# Minibinder design against a bacterial transglutaminase-like protein

The target was a bacterial transglutaminase-like domain-containing protein, possibly just one domain of it.

Target sequence: MISKLNSKLPNVSNSLEYERVEKISLDLQEILEEIYYKSPAGGCYLIGHCLSEILNEYGLVSRKVTGKLALHIKNTNDKYAKYGIINLKGHYIGNYHTWCEVVINNETYIIDPSLKYNKLALKQYFDIKVNNKIPNLVFSKKANTYIYKYIEDISLECQSMSFLKRISTCRINEIVTKTLEKQNNEIRKAS

Starting minibinder: MKEEIEKEAEEVLEEVKENRLEEIKEYKFSEKELKNIIRNMIFSSLLEYFFILALENPKISGEEAVEMLMEYFEKNKKKLVVEFLEKLA

Modelled complex:
Amino acid sequence: MISKLNSKLPNVSNSLEYERVEKISLDLQEILEEIYYKSPAGGCYLIGHCLSEILNEYGLVSRKVTGKLALHIKNTNDKYAKYGIINLKGHYIGNYHTWCEVVINNETYIIDPSLKYNKLALKQYFDIKVNNKIPNLVFSKKANTYIYKYIEDISLECQSMSFLKRISTCRINEIVTKTLEKQNNEIRKAS
Amino acid sequence: MKEEIEKEAEEVLEEVKENRLEEIKEYKFSEKELKNIIRNMIFSSLLEYFFILALENPKISGEEAVEMLMEYFEKNKKKLVVEFLEKLA
């Protein structure tokens, strides 16, 4: 049983596993941008689900996480764009946010490939520019920093699922499969 | 679409003022701040639903999309916005 888990990983060193997770997440972003006519804003519930499924296919322990998110607003003293009820200054934007956790070498990382689209939507639709240091892809052991705060809240999972359940299995499988195919092609070329 | 969101925000604000004014005063939100919260909640929920519409119906027209978004909001506004405001209480 334990040996099967290890056999699912590509034949790469443990130091490269970290870089592979990052590349998978960037490839998912590219696949989503190819599928959508415009920026895939509003889809954190799907993106989080797809990423966790892809990482599980590579034999990593990963799960979709739903909760609250605060993003520091550029050129302000401690004001945040907020998803969920958070005792911080700033503006309420949405009800929840969905991201992922992944375990690499017994350490838990948060990973959020949808943040790129949240930043764009905040600028385009809410006239809010967030701190420039907030990355398009969060991949970190720290969930709570000055510039972003990810707070798990399982009571909000029902909201994430209310949207996710409306998307066909066919579309979910398409996104997962295309991302896996993109990764497999890149591994084959590198070898 | 801005005009329709603004109309829905005013309707929700009036409903809240008629039914929940005392609870909202405990938050110390101005009427302007409350209206902004409502508008943002409406728009965020519509973005989340539009994501589904765009994925499942890539050839949908702008007029069809607006109609479906506003229908979705009207059927679900209690869960999407009113319950959030109640949690702020």
């Amino acid at each position: 049983m334990i040996s099967k888990l290890n056999s699912k990983l590509p034949n790469v060193s443990n130091s490269l596993e970290y870089e592979r997770v990052e590349k998978i997440s960037l490839d998912l972003q590219e696949i989503l941008e190819e599928i959508y006519y415009k920026s895939p804003a509003g889809g954190c519930y799907l993106i989080g689900h797809c990423l966790s499924e892809i990482l599980n296919e590579y034999g990593l322990v990963s799960r979709k996480v739903t909760g609250k998110l605060a993003l520091h607003i550029k050129n302000t003293n401690d004001k945040y764009a907020k998803y969920g009820i958070i005792n911080l200054k700033g503006h309420y934007i949405g009800n929840y946010h969905t991201w992922c956790e992944v375990v690499i070498n017994n350490e838990t990382y948060i990973i959020d490939p949808s943040l790129k689209y949240n930043k764009l939507a905040l600028k385009q639709y809410f006239d809010i520019k967030v701190n420039n240091k907030i990355p398009n892809l969060v991949f970190s052991k720290k969930a709570n920093t000055y510039i972003y705060k990810y707070i798990e809240d399982i009571s909000l999972e029902c909201q994430s699922m209310s949207f996710l359940k409306r998307i066909s299995t066919c579309r979910i499988n398409e996104i997962v499969t295309k991302t896996l195919e993109k990764q497999n092609n890149e591994i084959r070329k590198a070898s | 679409m801005k005009e329709e969101i603004e109309k829905e925000a005013e309707e929700v604000l009036e409903e809240v003022k008629e039914n929940r004014l005392e609870e909202i005063k405990e938050y110390k939100f101005s009427e302007k701040e409350l209206k902004n919260i409502i508008r943002n909640m409406i728009f965020s929920s519509l973005l989340e639903y539009f994501f589904i519409l765009a994925l499942e119906n890539p050839k949908i027209s702008g007029e069809e999309a607006v109609e479906m978004l506003m229908e979705y909001f009207e059927k679900n506004k209690k869960k999407l916005v009113v319950e959030f405001l109640e949690k702020l209480a």

All structures and binding outcomes here were predicted from models of the complex, not measured.

## The target's loops around Y92, A41 and S168

Trial 1 combined N40D in binder helix 2 with L80V in helix 3, and ranked lower than the starting design, which remained the template. N40 had hydrogen-bonded to the backbone of target Y92 and rested against I93 and F126, whereas D40 kept only F126. Aspartate lacks asparagine's donor group and brings a charge to a largely nonpolar patch, a plausible source of the loss. However, V80 also gave up L80's backbone hydrogen bond to target N95, so either replacement could have been responsible.

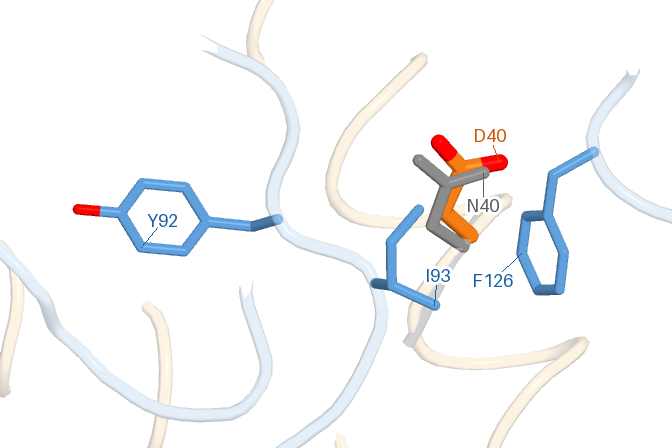
N40D near target Y92, I93 and F126, with the old side chain in gray, the new one in orange and target residues in blue. The close-ups each come from a single predicted structure, whose polar contacts are dashed; the description keeps to bonds found in a majority of the models.

In trial 2, M41Q/L47Q, both in helix 2, came out ahead in the prediction and became the template. M41 had lain against target Y92, I93 and G94, while Q41 hydrogen-bonded to N95. L47 had contacted target Y125, while Q47 met A41. Binder helix 1 also joined the interface, with V12 against target F163 and E15 forming a hydrogen bond to S162 and a salt bridge to K165. Some contacts were lost, including binder Y49 with target R166. This suggested a slightly different seating of the binder, though the trial could not separate the two replacements.

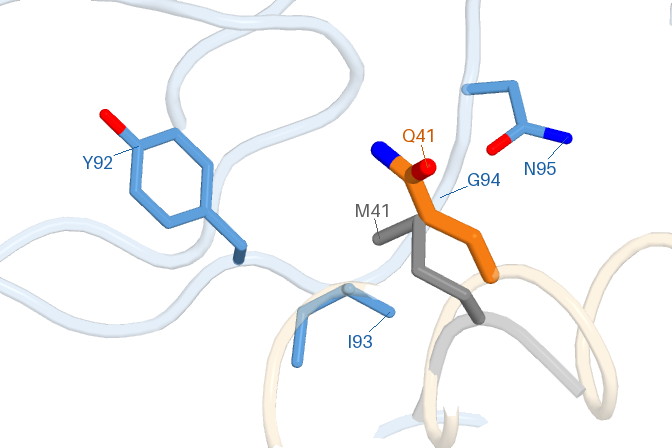
M41Q beside target Y92, I93, G94 and N95.

Trial 3, F29M/E56T, was expected to hurt and was dropped. F29, in the loop after binder helix 1, had touched target I85 and Y92, and methionine kept only I85. E56, in helix 2, had leaned on target I167 and hydrogen-bonded to both the backbone and side chain of S168, while threonine merely grazed I167. Threonine was probably too short to reach S168, although the missing aromatic ring at 29 may also have mattered.

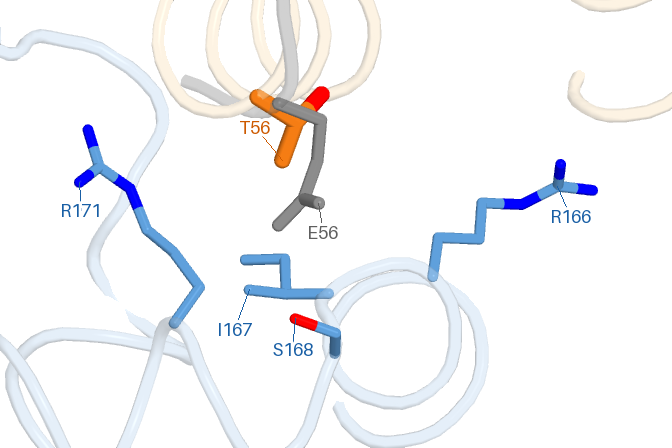
E56T with target R166, I167, S168 and R171.

Computed binding was about unchanged by Y27V/Q41Y in trial 4, so the template stayed. In the binder's loop, valine preserved Y27's contact with target I85. Tyrosine at 41 gave up the hydrogen bond to target N95 but spread across I93, G94 and N95. Broader packing may have made up for the bond, or the two replacements may have offset each other.

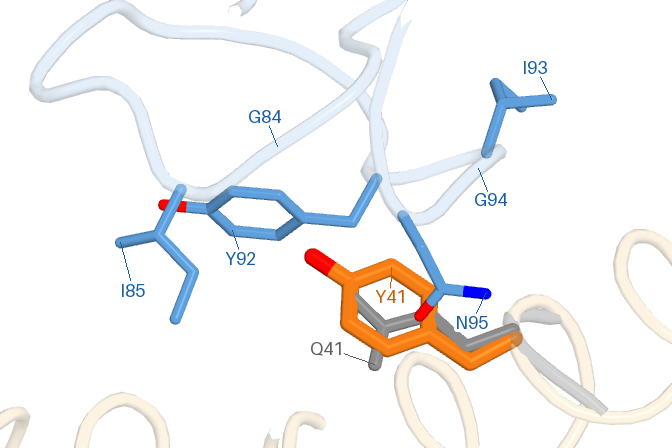
Q41Y among target G84, I85, Y92, I93, G94 and N95.

## The target's Q159 helix and the surface from Y36 to L46

Trial 5 placed N19R in binder helix 1, where it was predicted to be tolerated but was not kept. Arginine touched target C158 and Q159 just as asparagine had, and its charge found no new partner. Binder E15 lost its bonds to target S162 and K165 without a clear penalty, hinting that those bonds counted for little.

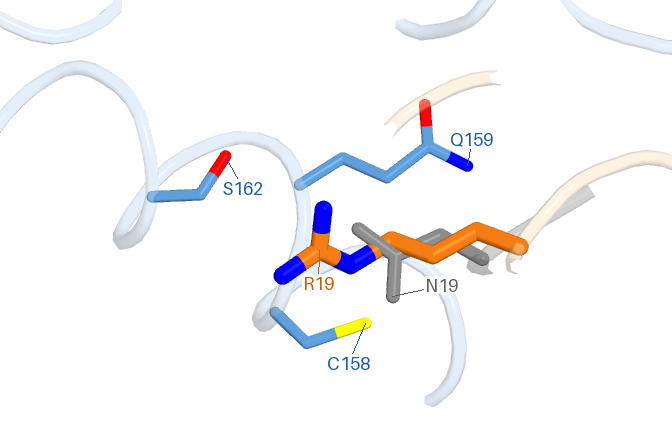
N19R next to target C158, Q159 and S162.

With Q47L in trial 6, computed binding went down, and Q47 was retained. Restoring leucine traded the contact with target A41 for the earlier one with Y125, and the binder moved on the target. Binder Y49 regained target R166 and F84 met I85 and Y92, but V12 left F163 and E15 left S162 and K165. Since Q41 was still present, this isolated a benefit of glutamine at 47. One inference was that leucine's attraction to the Y125 ring drew the binder into a less favorable placement.

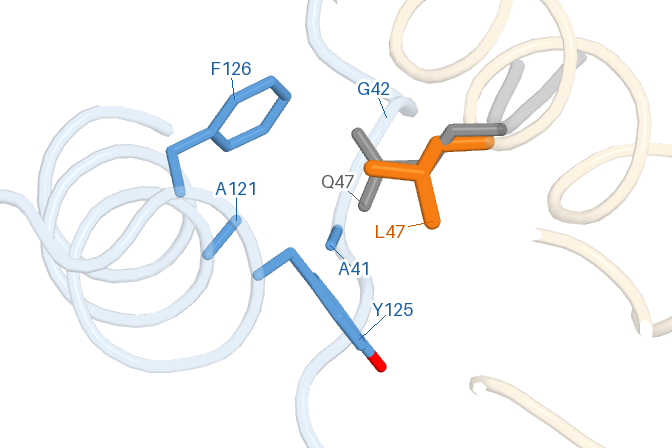
Q47L with target A41, G42, A121, Y125 and F126.

A54Q, late in helix 2, came out behind in the prediction in trial 7 and was discarded. Both side chains touched target Y36. With glutamine, however, the helix 1 contacts with target F163, S162 and K165 disappeared, while contacts from the starting design returned, including binder Y49 with target R166. The longer, polar side chain may have needed more room beside Y36 than the template's placement allowed.

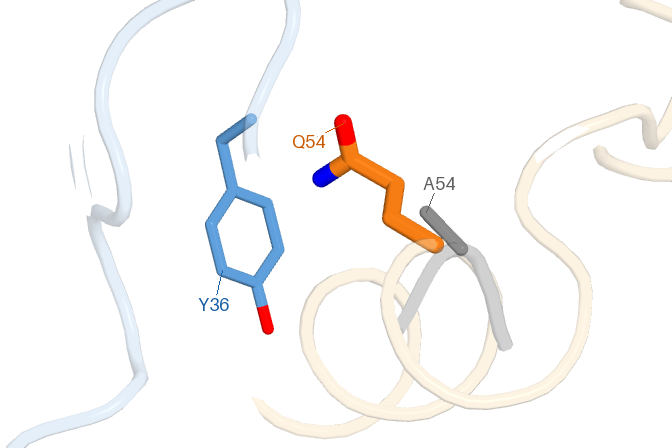
A54Q beside target Y36.

Trial 8 tested F51Y in helix 2 and ranked level with the template, which was left as it was. Tyrosine occupied the same site as phenylalanine, among target Y36, P40, G42, G43 and L46. A backbone hydrogen bond to Y36 appeared, and binder Q47 lost touch with target A41. The shared ring probably did the work here, since glycines let a flat side chain lie close to the backbone.

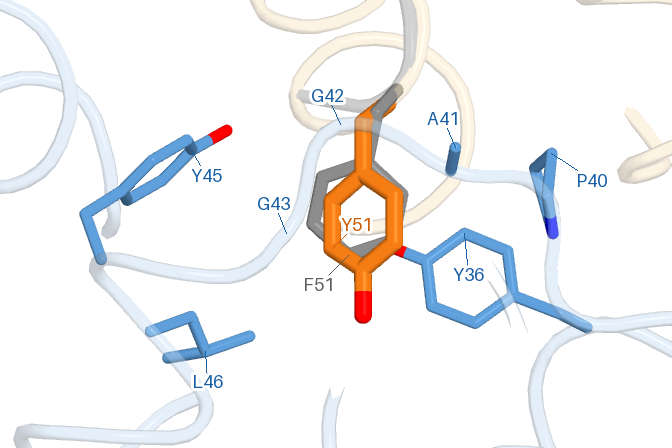
F51Y among target Y36, P40, A41, G42, G43, Y45 and L46.

## Target patches around S162, N95 and Y37

In trial 9, the helix 1 replacement E15Q was expected neither to help nor to hurt, and was not adopted. E15 had hydrogen-bonded to target S162 and formed salt bridges with K165 and R166. Neutral glutamine only brushed S162 and R166, and binder A54 lost contact with target Y36. Charged pairs at an interface's edge often gain little over their interactions with water, which could explain the indifference.

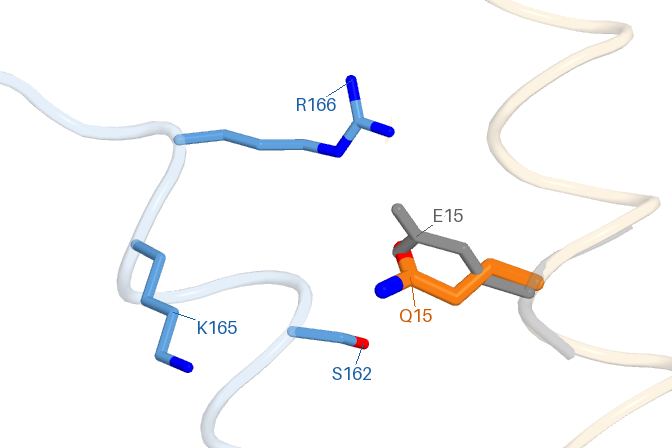
E15Q facing target S162, K165 and R166.

Trial 10, R20D/Q41K, was predicted to be severely damaging and was rejected. R20, in helix 1, had rested against target N95 and Q159, whereas aspartate made no lasting contact. K41 retained both the contact and the hydrogen bond that Q41 had made with N95. The binder changed position, with F84 and L88 gaining target Y92 and I85, respectively, while V12 and E15 lost F163, S162 and K165. Shortening R20 and reversing its charge looked the likelier cause, but the new charge at 41 could not be excluded.

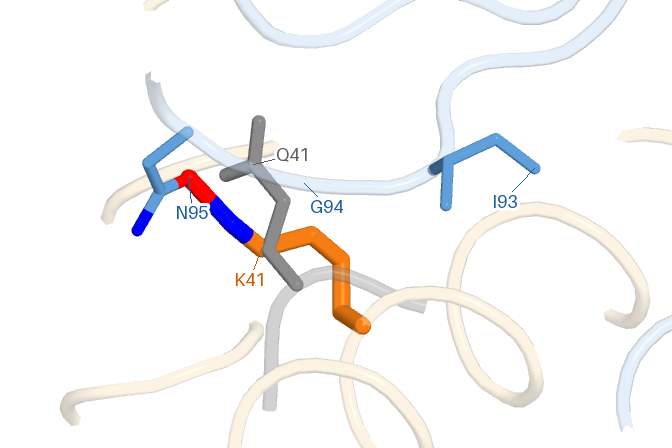
Q41K beside target I93, G94 and N95.

Trial 11 made E63D in helix 3, with computed binding essentially unmoved and no change of template. Glutamate had lain against target Y37, while the shorter aspartate formed a salt bridge with K38. The two arrangements were apparently of similar value.

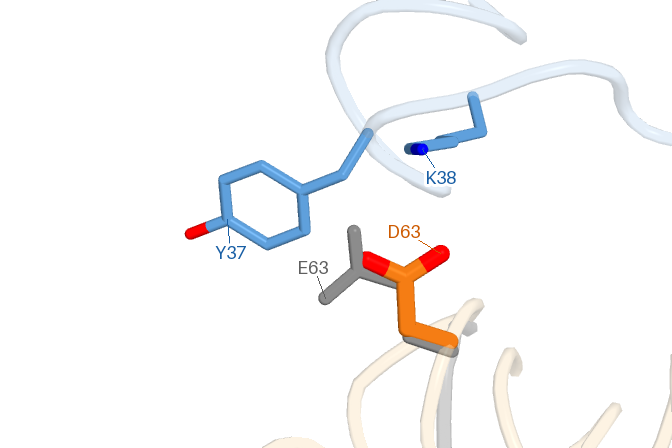
E63D near target Y37 and K38.

E15F/E48M was predicted to be tolerated in trial 12, though it was not carried forward. F15 exchanged glutamate's polar bonds for packing against target C158, Q159 and S162, and binder E11 picked up a salt bridge with R166. In helix 2, M48 kept E48's contacts with target G42, Y45, Y96 and F163, along with the backbone hydrogen bond to Y45, but lost the bond to Y96. Length and shape may have mattered more than charge in this aromatic pocket, although compensation between the replacements remained possible.

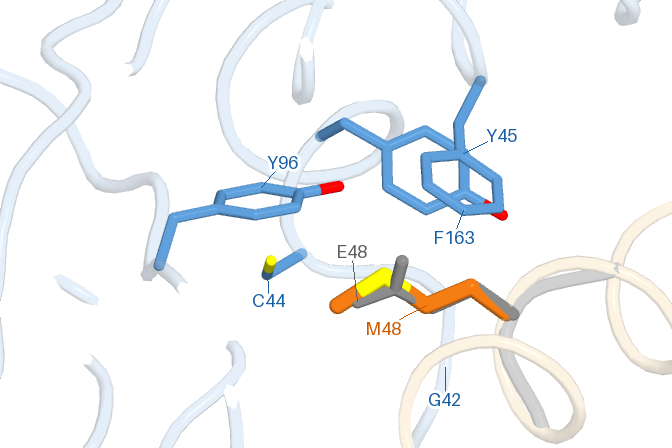
E48M among target G42, C44, Y45, Y96 and F163.

## Around target I85, Y36, Y92 and F163

Trial 13, I24M at the end of helix 1, ranked alongside the template and did not replace it. Both side chains only skimmed target I85, so exchanging one nonpolar group for another probably changed little. A new contact between binder V16 and target F163 brought no clear gain.

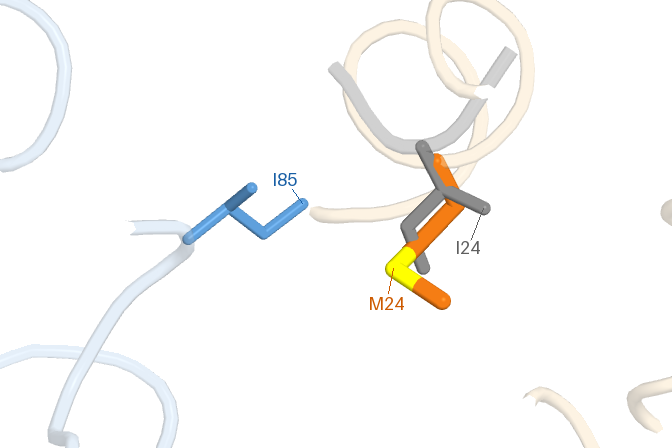
I24M near target I85.

Computed binding fell with F50W in trial 14, and phenylalanine stayed in helix 2. F50 had made only glancing contact with target Y36, and tryptophan had no consistent target partner. Binder V12 and E15 again lost target F163, S162 and K165, while Y49 gained R166 and F84 gained I85 and Y92. The local contacts did not explain the drop, though the larger ring may have disturbed the binder's own helix packing.

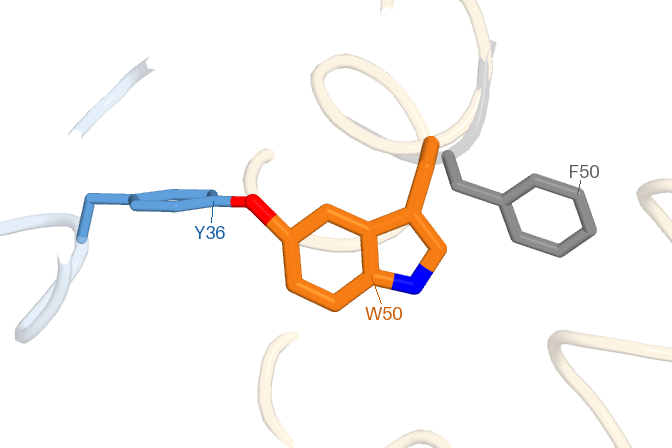
F50W near target Y36.

For trial 15, E15T came out even in the prediction and was set aside. Threonine lost the salt bridges to target K165 and R166 and kept just a slight touch on S162. Together with the glutamine and phenylalanine variants, this suggested that position 15 required neither a charge nor a particular size.

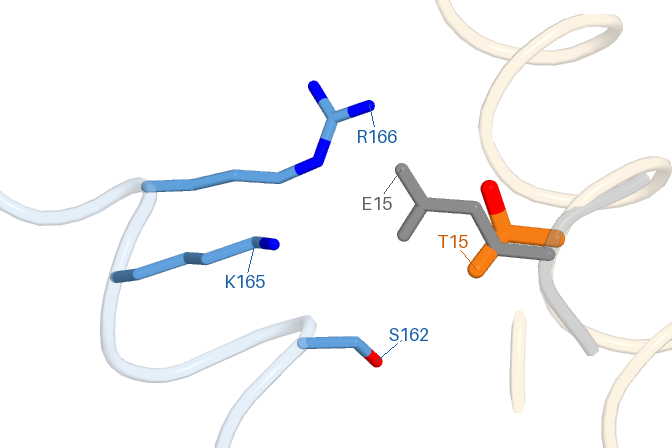
E15T facing target S162, K165 and R166.

Trial 16 introduced Q41M, which was predicted to be advantageous and became the template. Methionine gave up the hydrogen bond to target N95 but lay against both N95 and Y92, and binder N40 also gained packing against Y92. The gain came despite the loss of binder E15's salt bridge to target K165, F29's contact with Y92 and S44's hydrogen bond to the I93 backbone. A flexible, nonpolar side chain probably suited the Y92 ring better than an amide did. The tyrosine tried earlier, alongside Y27V, had not contacted that ring.

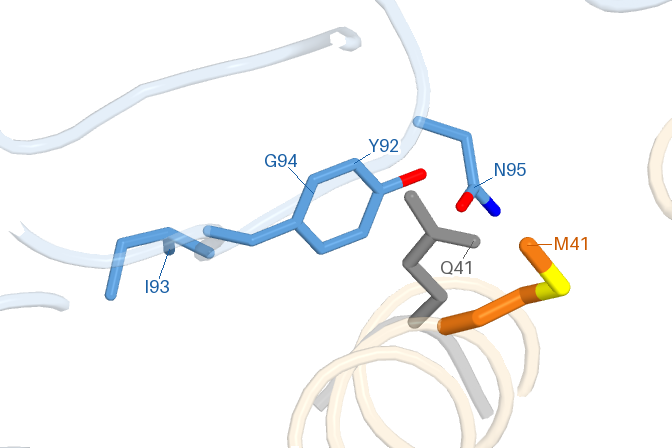
Q41M beside target Y92, I93, G94 and N95.

In trial 17, I52A in helix 2 left computed binding about the same and was not kept. Isoleucine had touched target Y45, F163, R166 and I167, while alanine reached only I167. Binder E15 also lost its salt bridge to target R166. Meanwhile binder L55 gained target L46 and I175, so the helix may have settled closer and recovered the missing packing.

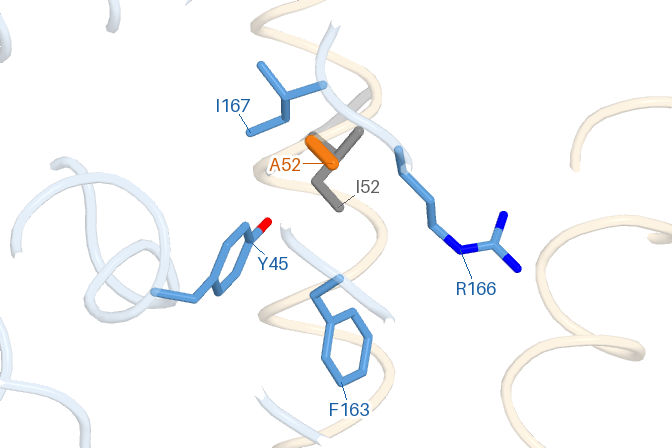
I52A with target Y45, F163, R166 and I167.

## The whole interface

The best design was the template from trial 16, which ranked far higher than the start and had a confidently predicted interface. Because position 41 had returned to methionine, L47Q was its only net replacement and accounted for the computed gain.

Final minibinder: MKEEIEKEAEEVLEEVKENRLEEIKEYKFSEKELKNIIRNMIFSSLQEYFFILALENPKISGEEAVEMLMEYFEKNKKKLVVEFLEKLA

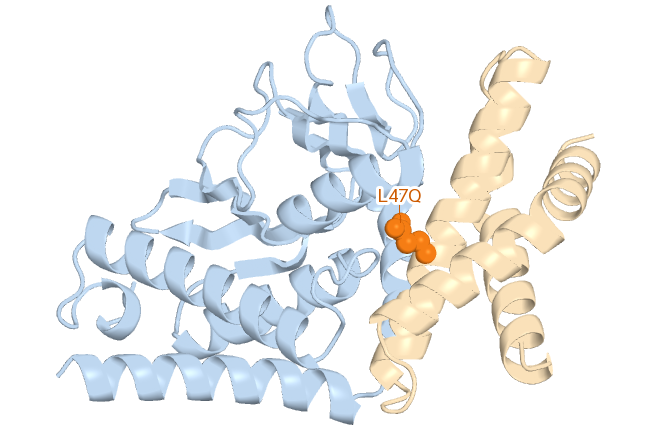
The final complex, with the target in pale blue, the binder in pale orange and the side chain that differs from the start as orange spheres.

The predictions favored an interface carried by binder helix 2. N40 and M41 met the target's Y92 loop, F43 lay against Y125 and F126, E48 filled the pocket by Y45 and Y96, F51 covered the P40 loop, and L55 and E56 reached I167 and, respectively, R171 and S168. Helix 1 added V12 against target F163 and R20 against N95 and Q159, with a hydrogen bond to Y92. The clearest preferences were methionine over glutamine at 41, glutamine over leucine at 47, and a small residue at 54. Q47 had no steady target partner in the final model, so its benefit was probably indirect, through how the binder sat.

The predictions also supported phenylalanine or tyrosine at 51 and, less certainly, a long side chain at 48, while leaving freedom at 15, 19, 24, 52 and 63. They argued against extra bulk at 50 or 54, and against replacements that pulled V12 away from target F163. Arginine at 20, asparagine at 40 and glutamate at 56 looked worth preserving, with the caveat that each was changed only as part of a pair.